Residue swaps in a minibinder against a PABS domain-containing protein

Target, a PABS domain-containing protein (possibly one domain of it): MAQRKRGERRVETVASGVAELVGDPDRSSGWTLLLDGAPQSHVDLADPTYLEFEYIRRMAAAIDLTAPPGTPLRVLHLGGGALTLPRYVAATRPGSPQRVVEIDGPLVELVRKALPWDPKAKLRVRVGDAREAVTGMRDDGYDVVIVDVFAGSRTPAHLASVEFIREVARVLAPGGRLIANVADGPPLKYARSQVATIRAVLPEACLVADAAVLRGRRFGNLVVIAGRTPLPVTELSRRAAGDWFPGRVETDLDRFTSGQPAATDIDAVPSPAPPEGLFSSRPQT

Starting minibinder: SVEEAIERIAEYLLEEYGLEVAEARYWPYNYYWVAKFKTVDGRYVKVIFYLLGDDLEIIPVKINN

Nothing was measured in a lab: every structure was computed, and each effect was judged from the predicted interface.

Round 1. The swap was Y29->D, in the binder's first strand. Y29 had hydrogen-bonded to the backbone of target E52 and E54 and rested against E52, F53 and F245. In the Y29->D variant, the predicted bond with the target was stronger than in the starting design, and it became the incumbent. D29 still lay against target E52 and F53, but gave up the hydrogen bonds and put its negative charge near that of E52. Elsewhere, binder P28 and W33 reached target F279, and W33 hydrogen-bonded to the backbone of L278. The contacts of D29 itself did not explain the gain, which may have come from how its neighbours settled.

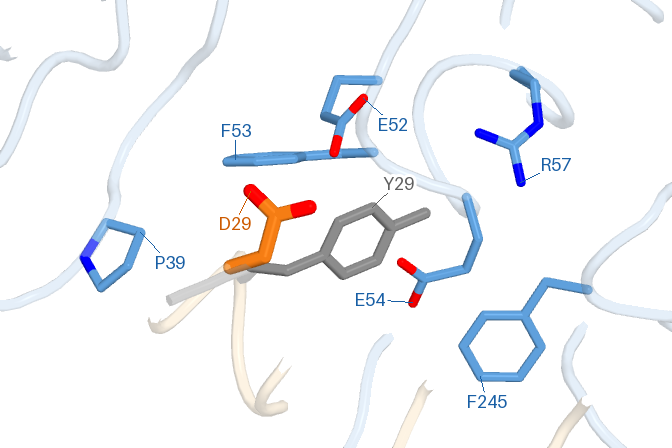
Y29->D beside target E52, F53, E54 and F245, with the old side chain in gray, the new one in orange and the target's residues in blue. The close-ups each come from a single predicted structure, whose polar contacts are dashed; the discussion ignores those that don't recur across predictions.

Round 2. R25->Y replaced a first-strand arginine that had leaned on target R4. The swap appeared to impair predicted binding and was dropped. Y25 touched target R4 and P25, and binder E3 picked up a salt bridge with target K5. However, binder Y32 lost both its hydrogen bond and its packing with target R218, and binder P60 left W244. Those distant losses may have outweighed the local gains.

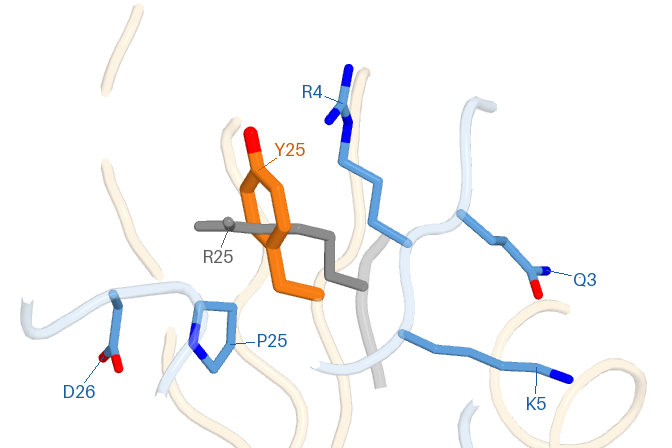
R25->Y near target R4, K5, P25 and D26.

Round 3. R25->E/K62->A removed two positive charges from the binder. R25 had touched target R4, and K62, in the fourth strand, had lain against target W244. The variant's modelled binding fell far short of the incumbent's, and it was discarded. A62 still touched W244, but E25 placed a carboxylate close to target D26. Binder Y32 also stopped packing against target R218, and binder L52 against L278. Repulsion from D26 was a plausible contributor, though the two swaps were not tested separately.

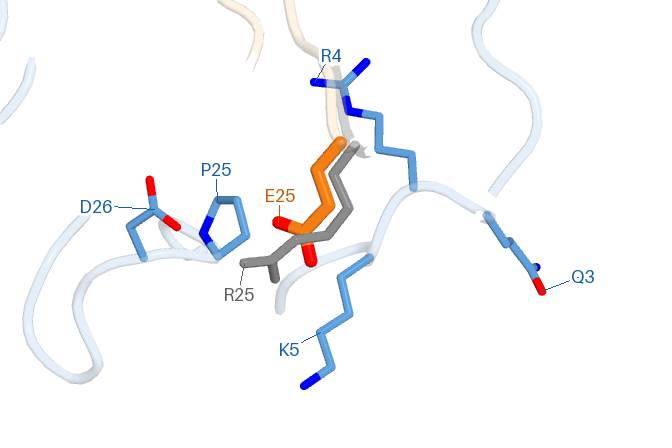
R25->E near target R4, P25 and D26.

Round 4. D29->N exchanged the aspartate for an amide of similar size. D29 had sat against target E52 and F53, close to the like charge of E52. In the D29->N variant, the computed bond with the target was weaker than in the incumbent, so D29 stayed. N29 kept the packing and hydrogen-bonded to E52, which looked like the more comfortable chemistry. Yet binder W33 lost its hydrogen bond to the backbone of target L278, and binder P60 lost W244. Small size alone was evidently not what favored aspartate, and the local contacts did not account for the preference.

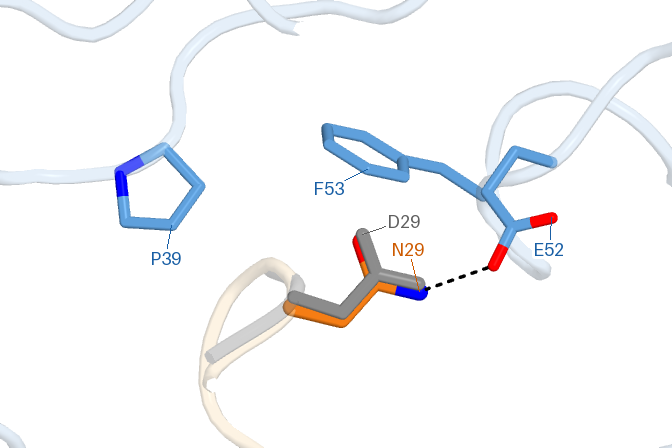
D29->N beside target P39, E52 and F53.

Round 5. S1->L/E57->M changed the binder's N-terminus and its fourth strand. S1 had made no steady contact with the target, while E57 had formed a salt bridge with target R218. The pair appeared to impair predicted binding severely and was not kept. Neither new side chain held a steady contact, and the binder shifted on the target. Binder Y32 traded its hydrogen bond to R218 for bonds to target E54, while binder N30 lost its own bond to E54. Methionine cannot pair with an arginine's charge, so the missing salt bridge was the likelier cause, although it was not isolated.

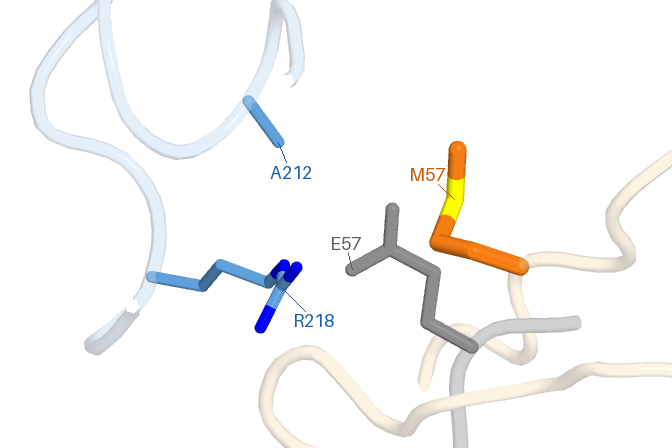
E57->M near target A212 and R218.

Round 6. Y31->V shortened a residue in the loop between the binder's first two strands. Y31 had nestled among target A183, F219, G220, N221, P274 and L278. The Y31->V variant's predicted binding underperformed the incumbent's, and tyrosine was retained. V31 reached only target F219 and F279, and the hydrogen bond from binder W33 to the L278 backbone disappeared. A short, branched side chain probably could not fill the space that the ring had occupied.

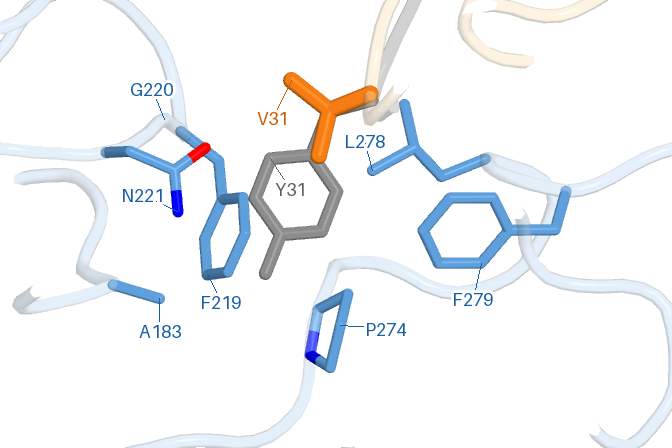
Y31->V among target A183, F219, G220, N221, P274, L278 and F279.

Round 7. D29->Y/P60->I restored the original tyrosine and replaced a fourth-strand proline. D29 had touched target E52 and F53, and P60 had lain on target W244 and F245. In this variant, the modelled bond with the target was about as strong as in the incumbent, which stayed in place. Y29 recovered its hydrogen bonds to the backbone of target E52 and E54 and added one to the E54 side chain, while I60 covered the same rings as proline. Binder I48 lost F245, K62 lost W244, and W33 lost its bond to L278. Since tyrosine had ranked below aspartate in round 1, isoleucine may have made up the difference, but it was never tried alone.

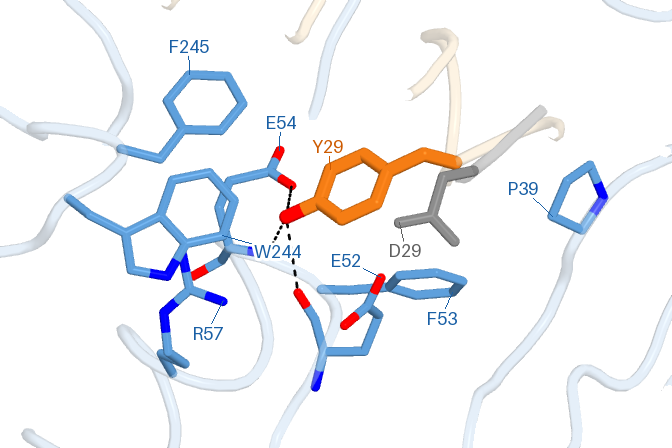
D29->Y beside target E52, F53, E54 and F245.

Round 8. L52->H put a polar ring at a position in the binder's third strand, where leucine had rested on target P275 and L278. The swap appeared to weaken computed binding and was dropped. H52 kept P275 and hydrogen-bonded to the backbone of target E276, but no longer touched L278. Binder P60 also lost W244. The new hydrogen bond probably did not repay the loss of nonpolar contact between the two leucines.

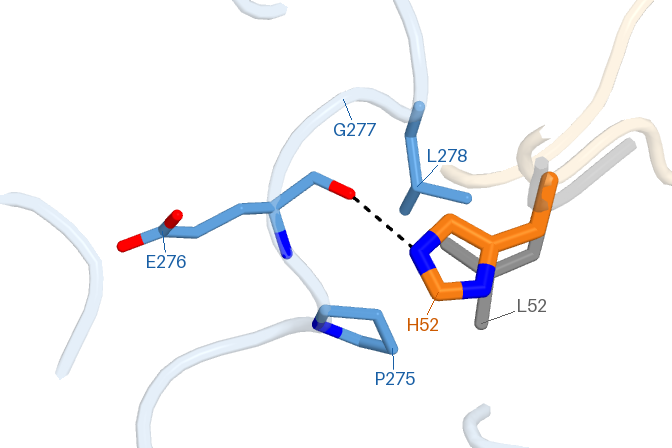
L52->H beside target P275, E276 and L278.

Round 9. N30->W enlarged a residue in the binder's loop. N30 had hydrogen-bonded to target E54 and N221 while lying against F53 and Y55. The N30->W variant's binding was predicted to underperform the incumbent's, and it was set aside. W30 kept F53 and Y55 and extended to target F150 and R282, but made neither hydrogen bond. Binder W27 gained a bond to target E52 and lost P25, and binder W33 lost its bond to L278. The site seemed to favor a compact amide, able to donate and accept hydrogen bonds, over added aromatic surface.

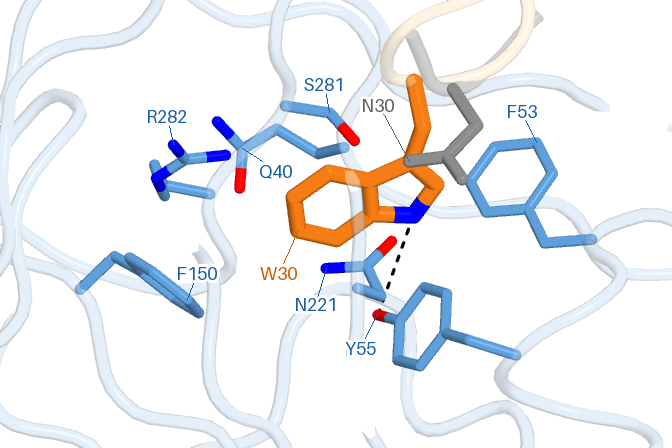
N30->W among target F53, Y55, F150, N221 and R282.

Round 10. Y50->D/V61->K altered the binder's third and fourth strands. Binder Y50 had lain against target R218 and L278, whereas V61 had no lasting contact. In this variant, the predicted bond with the target was far weaker than in the incumbent, and neither swap was kept. D50 touched only L278 and formed no salt bridge with R218, and K61 found no steady partner. The binder moved, with D29 leaving target E52 for the backbone of E54. Losing the ring that spanned R218 and L278 may have unseated it, though a share for the lysine could not be excluded.

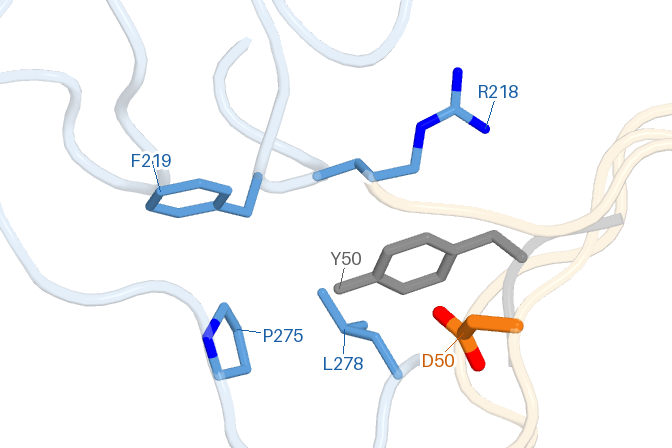
Y50->D near target R218, F219, P275 and L278.

Round 11. V2->S/Y31->W changed the binder's helix and its loop. V2 had only grazed target S281, while Y31 had sat among target A183, F219, G220, N221, P274 and L278. The pair appeared to impair modelled binding and was discarded. S2 hydrogen-bonded to the backbone of S281. W31 kept most of the tyrosine's neighbours and hydrogen-bonded to N221, but lost A183. Next door, binder Y32 let go of target R218 and bonded to E54 instead. The larger ring may have displaced its neighbour, although the effect of the serine was not separated out.

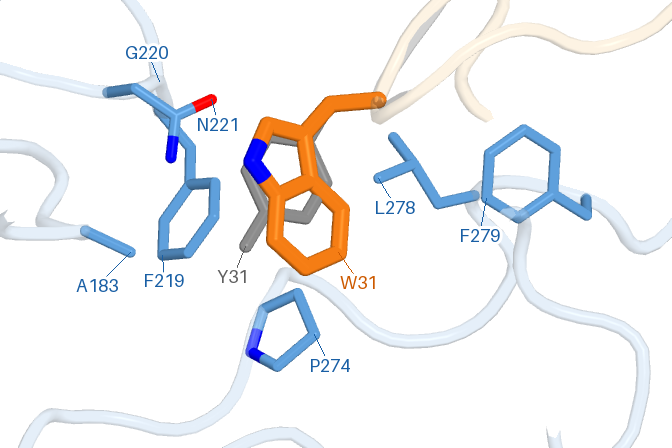
Y31->W among target A183, F219, G220, N221, P274 and L278.

Round 12. V34->M/P60->A changed the binder's second and fourth strands. V34 had made no steady target contact, and P60 had lain on target W244 and F245. The variant's predicted binding outperformed the incumbent's, and it became the new incumbent, carrying D29 along with both swaps. M34 reached W244, and A60 kept W244 while giving up F245. Methionine's long, flexible side chain suits the face of an indole, and alanine restores a backbone NH that proline denies a strand. Either or both could have helped.

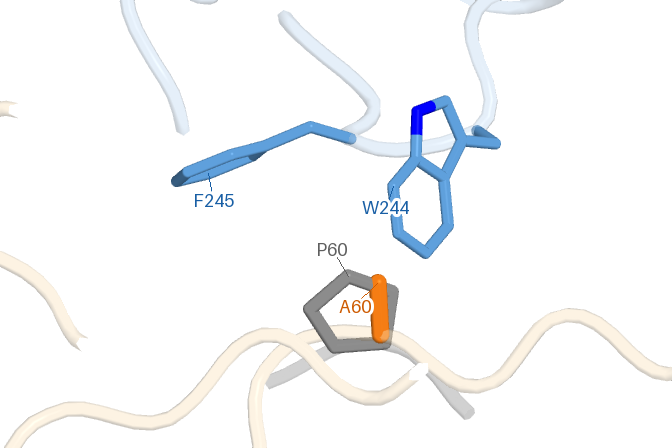
P60->A beside target W244 and F245.

Round 13. The swaps were N30->F/A60->M. Binder N30 had hydrogen-bonded to target E54 and N221 and touched F53 and Y55, and A60 had touched target W244. In this variant, the computed bond with the target was weaker than in the incumbent, which was retained. F30 spread over target P39, Q40, F53, Y55 and N221 without hydrogen bonding, and M60 sat against P246 instead of W244. Binder K46 lost its salt bridge with target D26, while binder R25 gained one. The result echoed round 9, where a ring also replaced the asparagine's hydrogen bonds, but M60 could have contributed.

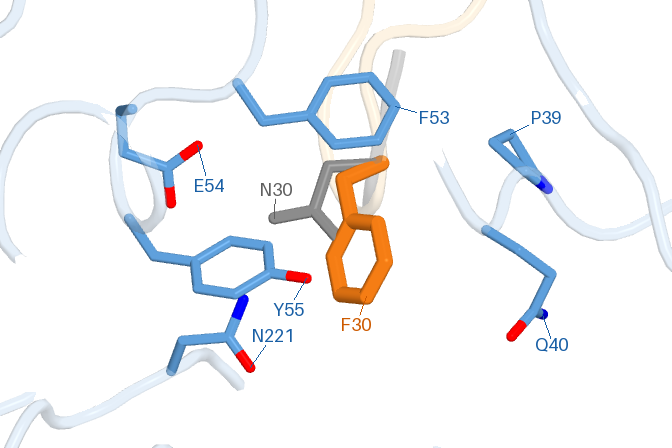
N30->F among target P39, Q40, F53, E54, Y55 and N221.

Round 14. N30->S/Y32->H put smaller polar residues in the binder's loop and second strand. N30 had linked target E54 and N221, and Y32 had lain against target E54, R218 and F245, with a hydrogen bond to R218. The pair appeared to impair predicted binding and was dropped. S30 kept F53 and the bond to N221, but lost E54 and Y55. H32 bonded to E54 and touched F245, but lost R218. Each side chain was probably too short to span its predecessor's partners, and their separate costs remained unknown.

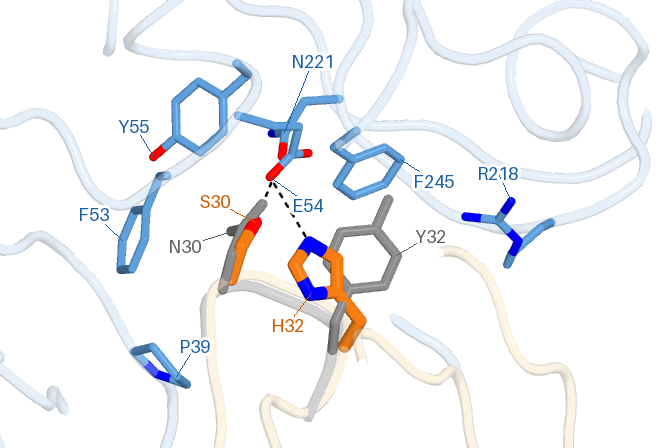
N30->S/Y32->H near target F53, E54, Y55, R218, N221 and F245.

Round 15. I48->W enlarged a residue in the binder's third strand that had touched both target W244 and F245. The I48->W variant's modelled binding underperformed the incumbent's, so isoleucine stayed. W48 touched only W244, binder M34 and K46 both lost that residue, and binder Y32 no longer packed against target R218. The bulky indole probably crowded out the neighbours that had shared W244.

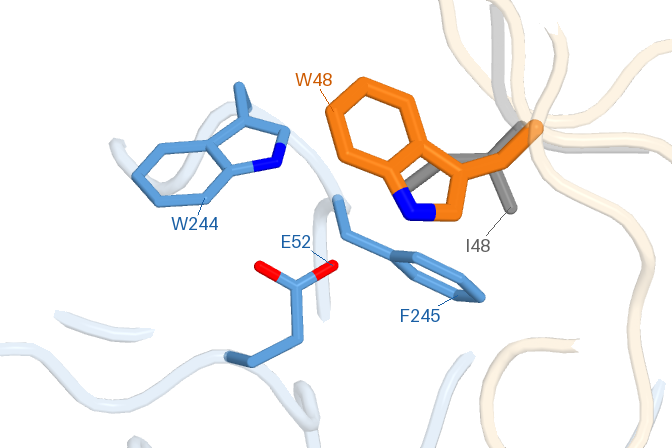
I48->W near target E52, W244 and F245.

The best design overall was the round 12 incumbent, Y29->D/V34->M/P60->A. Its predicted binding ranked far above that of the starting design, and its interface was modelled with confidence.

Final minibinder: SVEEAIERIAEYLLEEYGLEVAEARYWPDNYYWMAKFKTVDGRYVKVIFYLLGDDLEIIAVKINN

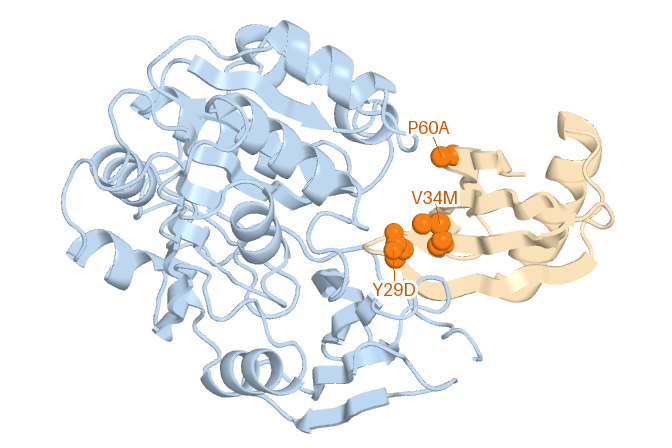
The whole final complex, with the target in pale blue, the binder in pale orange and the side chains that differ from the start as orange spheres.

Against this target, the predictions favored a binder loop with N30 hydrogen-bonding to target E54 and N221, and Y31 filling the space among F219, G220, N221, P274 and L278. Variants with rings or serine at binder position 30, or valine or tryptophan at 31, all ranked lower. Aspartate was preferred at 29 despite nearby target E52, for reasons the contacts left unclear.

Target R218 appeared to be an anchor, met by an acid at binder position 57 and tyrosines at 32 and 50. The paired swaps that removed E57 or Y50 shifted the binder and brought large predicted losses. Beside that site, target P275 and L278 favored nonpolar leucine over histidine at binder position 52. Target W244 and F245 were best covered by a group of small to medium nonpolar side chains, binder M34, I48, I59 and A60, flanked by K46 and K62. Target D26 was met by binder K36 and K46, with R25 nearby.

The predictions argued against an acid next to target D26, bulky rings at binder positions 30 and 48, and exchanging nonpolar packing for a hydrogen bond at 52. They also disfavored local gains that came at the cost of the contact between binder Y32 and target R218.